# Fitting a minibinder to a polar site on MJ0206

A protein surface rich in charged and polar groups is difficult to bind. Those groups are well satisfied by water, and a binder that covers them must supply suitable partners in return. The site considered here, on the uncharacterized protein MJ0206 from Methanocaldococcus jannaschii, posed this problem across strands and loops that mixed acidic, basic and nonpolar side chains.

Target sequence: MEFIIKAKGHKNVSATHKTTLEITKEDYLTPTGHCIIGIDADKSMTDFSEEFKEKLRNAKKIIVEIEVEGIKDTIIGEGHKDLILNHPTDMVIRKSNYICPRTLMINANKSAKDINREIVKKLKEGKELIFKIIV

Starting sequence of the 94-residue helical minibinder: GEEERDRKLRKAMNKLLRFLKENHPEQHKELVKALKRHEDQDLISQYIGALKDLAKILIKRPNREIVRHADDVLEEMHKQGVSVSELADVLKLI

In silico complex, binder last:
Amino acid sequence: MEFIIKAKGHKNVSATHKTTLEITKEDYLTPTGHCIIGIDADKSMTDFSEEFKEKLRNAKKIIVEIEVEGIKDTIIGEGHKDLILNHPTDMVIRKSNYICPRTLMINANKSAKDINREIVKKLKEGKELIFKIIV
Amino acid sequence: GEEERDRKLRKAMNKLLRFLKENHPEQHKELVKALKRHEDQDLISQYIGALKDLAKILIKRPNREIVRHADDVLEEMHKQGVSVSELADVLKLI
Repeated sequence: MEFIIKAKGHKNVSATHKTTLEITKEDYLTPTGHCIIGIDADKSMTDFSEEFKEKLRNAKKIIVEIEVEGIKDTIIGEGHKDLILNHPTDMVIRKSNYICPRTLMINANKSAKDINREIVKKLKEGKELIFKIIV
Repeated sequence: GEEERDRKLRKAMNKLLRFLKENHPEQHKELVKALKRHEDQDLISQYIGALKDLAKILIKRPNREIVRHADDVLEEMHKQGVSVSELADVLKLI
């Protein structure tokens, strides 16, 4: 089962956060948003069907594929029964097992610091980000 | 041990304090006051109390940038053994 979100880069994308990666429906990014790789996301967790939320909560493996202008990167992590999955604007991938209303998945193998720097370069140019969640 | 845990928690809180001092000086002042209000508790209780006090200010004057930086402290607290239920109470306010 797949869920696809389109977002935009921004000149202030640094992608330097050591433990998280985020996309958001918000339309701005300051230099202090070290985890944010995409803004103006066209969907949020409120667009997840109940079936998709249950698959996420039960998933031993969640795959996120990030694509910018044909360049891809893959993040692998886990679901959890306690995932809330109803945040109106934000989705956060976490290397830790910390769950808050913004948490999409836990125990991920990559954070913002770990994604392909060629993707980050294109995101700094404002290019479109495709964020695909696969369970 | 407890000494290493406290060092990591102080490092995380100091990052939040620096961010607030540089970008949100009014909220910096309020967080410093909140930390003093809870200073005679253990470090974890102090930080939970102070973050709850900050969250109450953010209800009146919302700021999602501050929420994101506060969330880094909450995540470190969880890594250091603070229960999800204690952190959830703070998160309900922010």

All structures and binding changes described here were predicted by computation, not observed in experiments. Each step was compared with the reference, meaning the best design up to that point.

## Val84→Gln

Val84, in the binder's fifth helix, had no stable contact with the target. Introducing glutamine was predicted to raise binding greatly, and the variant became the reference.

Gln84 hydrogen-bonded to the backbone of target Ile99, while binder Leu74 came to rest against target Tyr98. The longer side chain and its amide probably satisfied a loop backbone group to which valine could offer nothing.

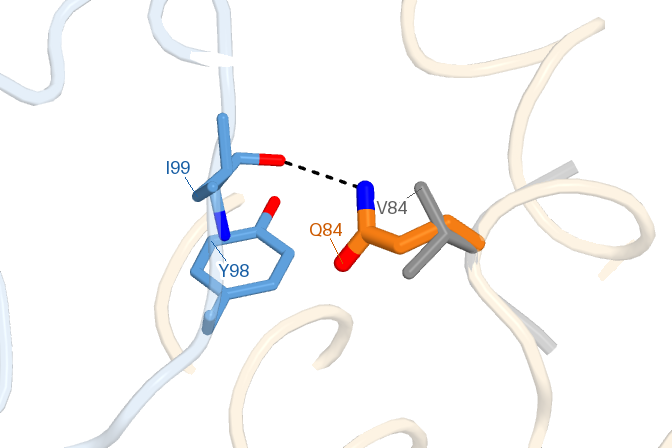
Val84→Gln near target Tyr98 and Ile99, with the old side chain gray, the new one orange and target residues blue. Throughout, dashed lines are the polar contacts of just the one model drawn; the discussion ignores those that don't recur across predictions.

## Lys36→Arg

Lys36, in the binder's second helix, did not engage the target. With arginine there, computed affinity was conserved, and the mutation was not kept. Arg36 found no partner either, consistent with an exchange of similar residues outside the interface.

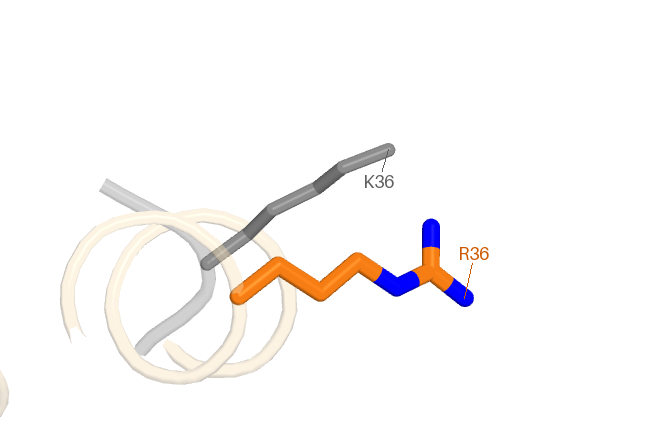
Lys36→Arg, with no target residue close enough to draw.

## Lys79→Met

Lys79, in the binder's fourth helix, lacked a lasting target contact. Once methionine was introduced, the design became a tighter binder in the model and took over as the reference.

Met79 lay against target Ser96. Either this packing or the removal of a positive charge could have helped, and this step alone could not separate the two.

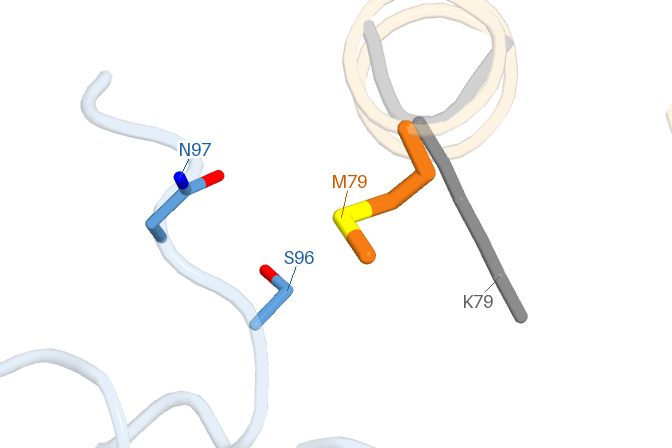
Lys79→Met beside target Ser96 and Asn97.

## Gln27→Val

Gln27, in the binder's second helix, had no regular partner on the target. Introducing valine was predicted to leave binding intact, and the reference stood. Val27 was equally uninvolved, which probably explained why losing the amide mattered little.

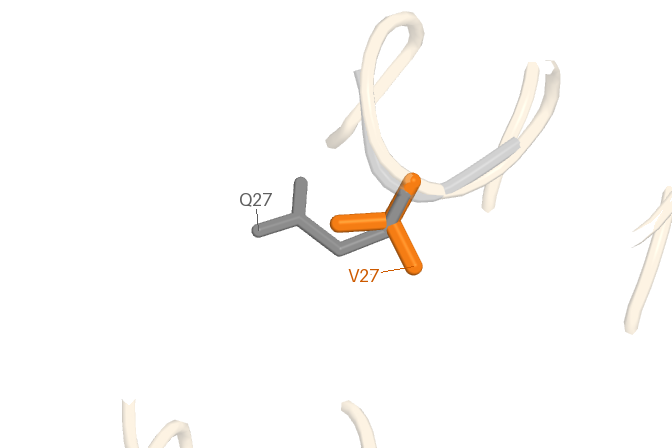
Gln27→Val, with no target residue within drawing range.

## Ala70→Val

Binder Ala70 sat among the interface residues of the fourth helix without itself engaging the target. Valine gave about the same modelled affinity and was not carried forward.

Val70 gained no contact. Binder His69 lost its hydrogen bond to the backbone of target Thr32, apparently at little cost.

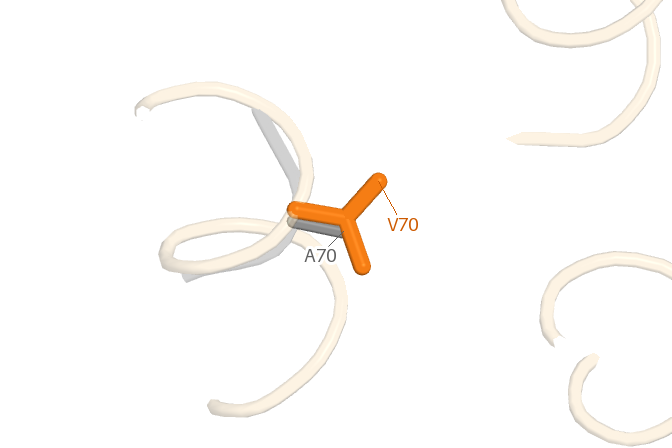
Ala70→Val, with no target residue near enough to show.

## Phe19→Thr

Phe19, in the binder's first helix, rested against target Thr32. With threonine in its place, the design was predicted to bind neither more tightly nor more weakly, so phenylalanine stayed.

The smaller side chain only grazed Thr32, suggesting that the aromatic contact had contributed little. A residue can touch the target without doing much to hold it.

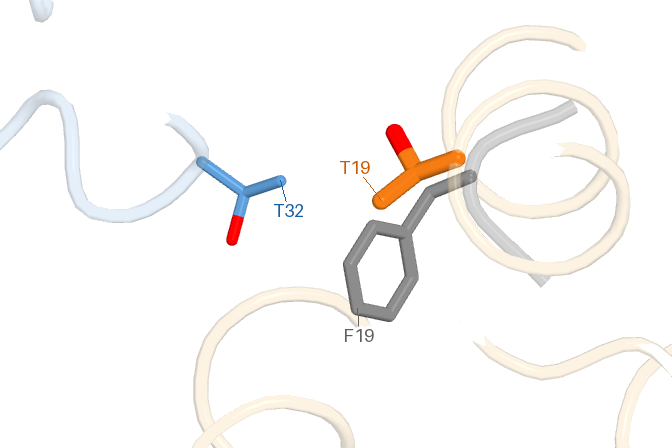
Phe19→Thr next to target Thr32.

## Gly1→Ser

Gly1, at the binder's amino terminus, made no persistent target contact. Introducing serine left computed binding essentially unchanged, and it was not adopted.

Ser1 also stayed free of the target. The bond from binder His69 to the target Thr32 backbone disappeared again, hinting that it was marginal.

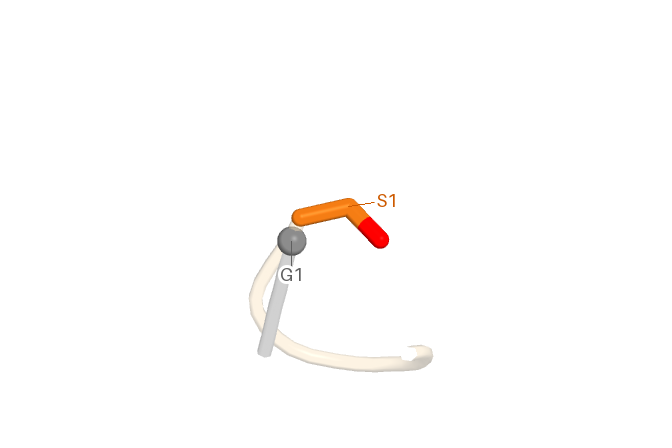
Gly1→Ser, with no target residue close enough to appear.

## Gln84→Ile

In the reference, binder Gln84 hydrogen-bonded to the backbone of target Ile99. Replacing it with isoleucine compromised predicted affinity, and glutamine was retained.

Isoleucine leaned on target Tyr98, but its side chain could not form the hydrogen bond. Both valine and isoleucine had now fared worse than glutamine, suggesting that this position rewarded a polar link to the backbone over nonpolar packing.

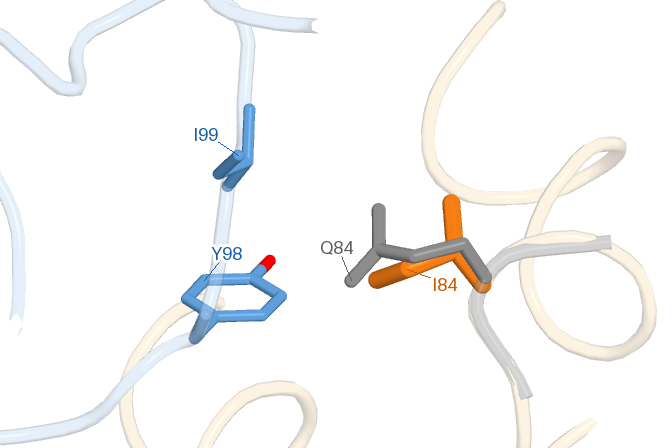
Gln84→Ile near target Tyr98 and Ile99.

## Leu91→Trp

Leu91, in the binder's fifth helix, packed against target Tyr98 and Cys100. Once tryptophan was introduced, modelled binding was neither tighter nor weaker, and the reference was unchanged.

Trp91 kept those neighbours and also reached the target's Ile84 and Pro101. Elsewhere, binder Leu87 gained packing while His69 and Met79 lost some. The large ring may have redistributed contact without improving the overall fit.

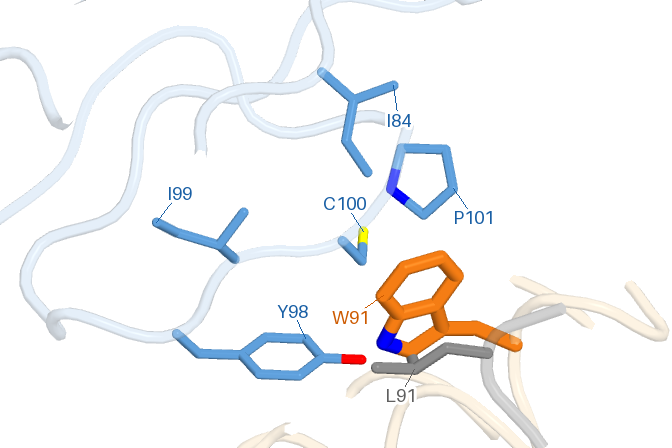
Leu91→Trp among target Ile84, Tyr98, Ile99, Cys100 and Pro101.

## Arg64→Lys

Arg64, in the binder's fourth helix, lay against target Glu26 and formed a salt bridge with Asp90. Introducing lysine was predicted to preserve binding, and arginine remained in the reference.

Lys64 still touched target Glu26, now formed its salt bridge there, and hydrogen-bonded to Thr89. Although some packing was lost elsewhere, either flexible, positive side chain seemed able to serve this acidic patch.

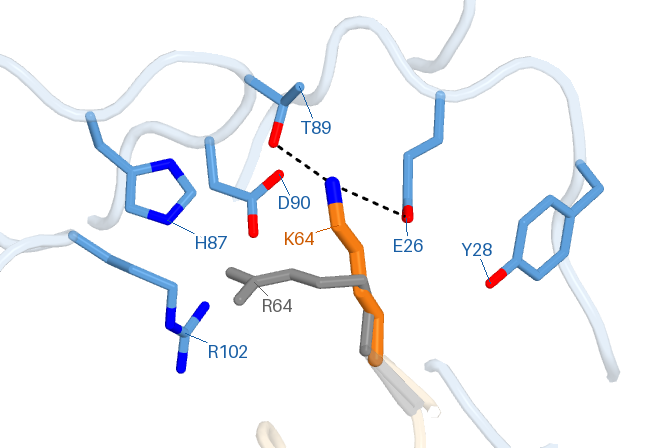
Arg64→Lys with target residues including Glu26, Thr89 and Asp90.

## Arg64→Tyr

The same binder arginine, with its contacts to target Glu26 and Asp90, was next exchanged for tyrosine. This gave a lower computed affinity, and the mutation was discarded.

Tyr64 packed against Glu26 but made no salt bridge, and several other contacts lapsed. Since lysine had been tolerated, loss of the positive charge was the likeliest cause.

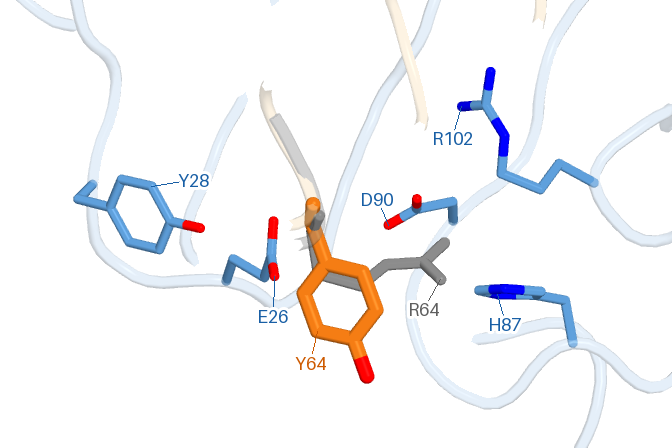
Arg64→Tyr with target residues including Glu26, Asp90 and Arg102.

## Met79→Thr

Binder Met79 rested on target Ser96. With threonine substituted, the design was expected to bind about as tightly as before, and methionine was kept.

Thr79 scarcely reached Ser96, so that packing appeared dispensable. The earlier gain at this position therefore probably owed more to removing lysine than to anything particular about methionine.

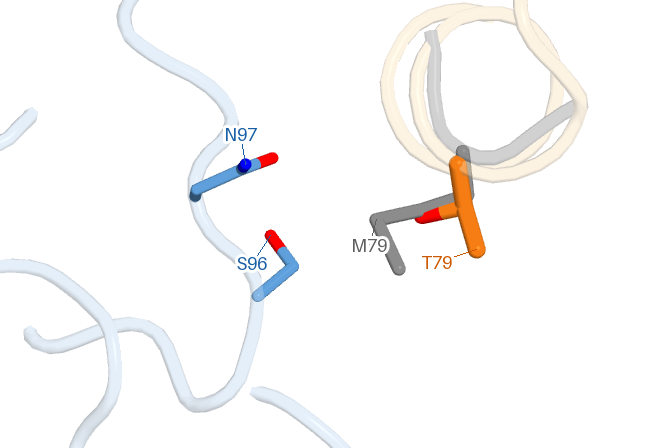
Met79→Thr beside target Ser96 and Asn97.

## Leu91→Ile

Binder Leu91, still against target Tyr98 and Cys100, was changed to its isomer. Introducing isoleucine raised predicted binding, and this variant became the reference.

Ile91 touched the same residues, so the contacts alone did not explain the gain. Branching closer to the backbone may have fitted this surface better than either leucine's shape or tryptophan's bulk.

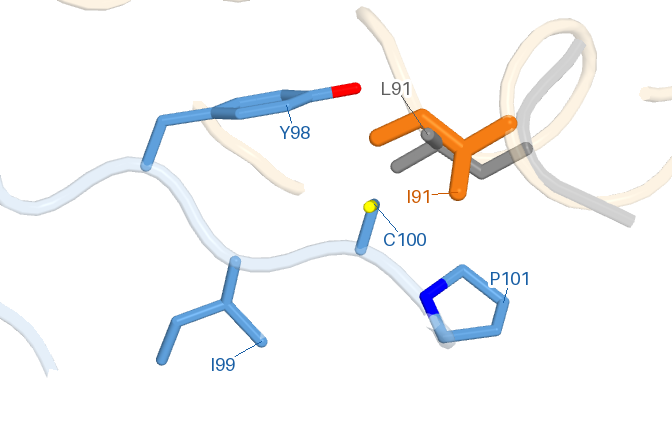
Leu91→Ile near target Tyr98, Ile99, Cys100 and Pro101.

## Ile91→Lys

The binder's new Ile91 met target Tyr98 and Cys100 with a purely hydrocarbon side chain. Lysine in its place reduced modelled affinity, so isoleucine stayed.

Lys91 maintained the packing and even hydrogen-bonded to the backbone of target Ile99. However, binder Lys15 and Arg64 approached like charges on target Lys18 and Arg102, respectively, and hydrogen bonds to target Thr19 and Thr89 were lost. These shifts, or the cost of drawing lysine's charge partly out of water, may have outweighed what was gained.

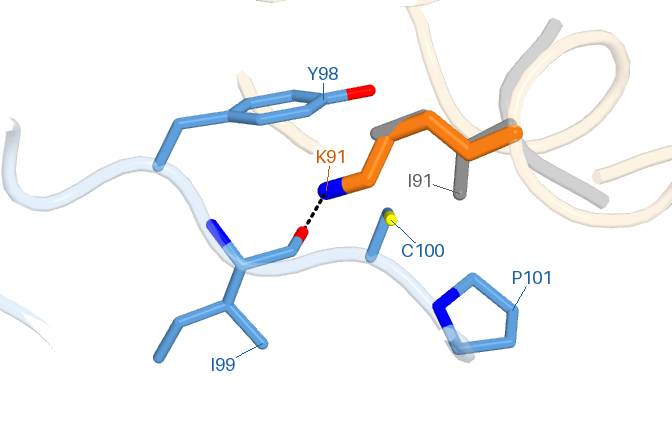
Ile91→Lys near target Tyr98, Ile99, Cys100 and Pro101.

## Ala55→Leu

Ala55, in the binder's third helix, had no sustained contact with the target. Once leucine was introduced, the design was predicted to be a tighter binder and became the reference.

Leu55 did not engage the target either. Binder Ile94 settled against target Cys100 and Pro101, while binder Arg64 lost polar links to target Glu26 and Thr89 and approached Arg102. These mixed changes offered no clear explanation, although leucine may have acted indirectly by altering how the binder's helices packed.

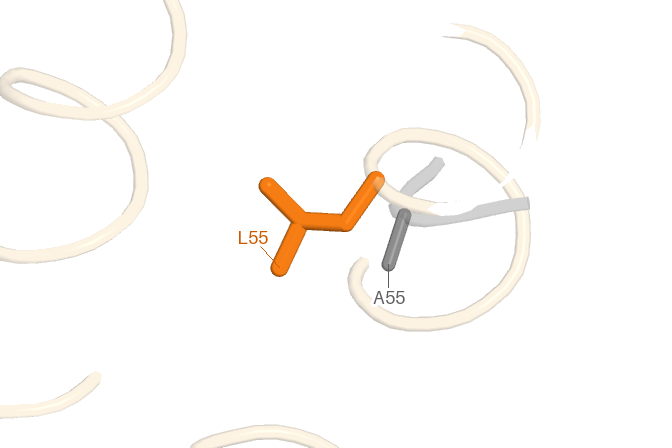
Ala55→Leu, with no target residue near enough to draw.

## Val84→Gln/Lys79→Met/Leu91→Ile/Ala55→Leu

The best design combined these four mutations. Its predicted binding was far better than that of the start, and its interface was modelled with confidence.

Final sequence: GEEERDRKLRKAMNKLLRFLKENHPEQHKELVKALKRHEDQDLISQYIGALKDLLKILIKRPNREIVRHADDVLEEMHMQGVSQSELADVIKLI

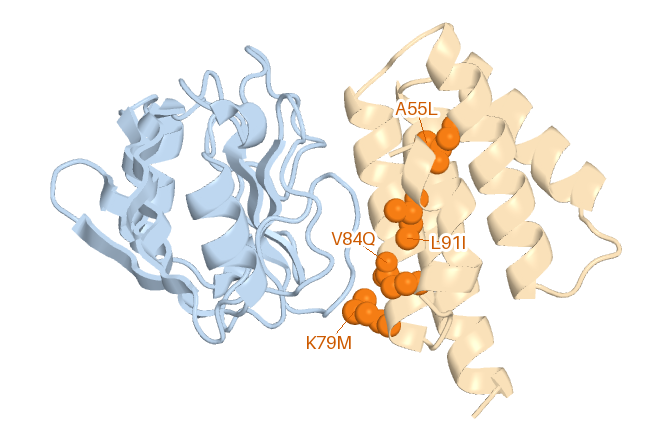
The whole final complex, with the target pale blue, the binder pale orange and side chains that differ from the start as orange spheres.

## What the predictions favored at this site

The binder's fourth helix supplied most of the contacts by matching the target's charges. Binder Arg64 and Arg68 faced the acidic patch of target Glu22, Glu26 and Asp90, while binder Asp71 and Glu75 faced the basic patch of target Arg94 and Arg102. Of these positions, only 64 was varied, and the predictions favored arginine or lysine there over tyrosine.

The target loop from Ser96 to Arg102 provided the other main foothold, with binder Leu74, His78 and Ile91 gathered around its Tyr98. Along this loop, the predictions favored glutamine at binder position 84 to bond with the backbone, isoleucine at 91 for compact nonpolar packing, and an uncharged residue such as methionine or threonine at 79. Away from the interface, they preferred leucine to alanine at 55 and were indifferent to the other substitutions tried.

The computed results argued against a branched nonpolar residue at 84, lysine at 79 or 91, and giving up the positive charge at 64.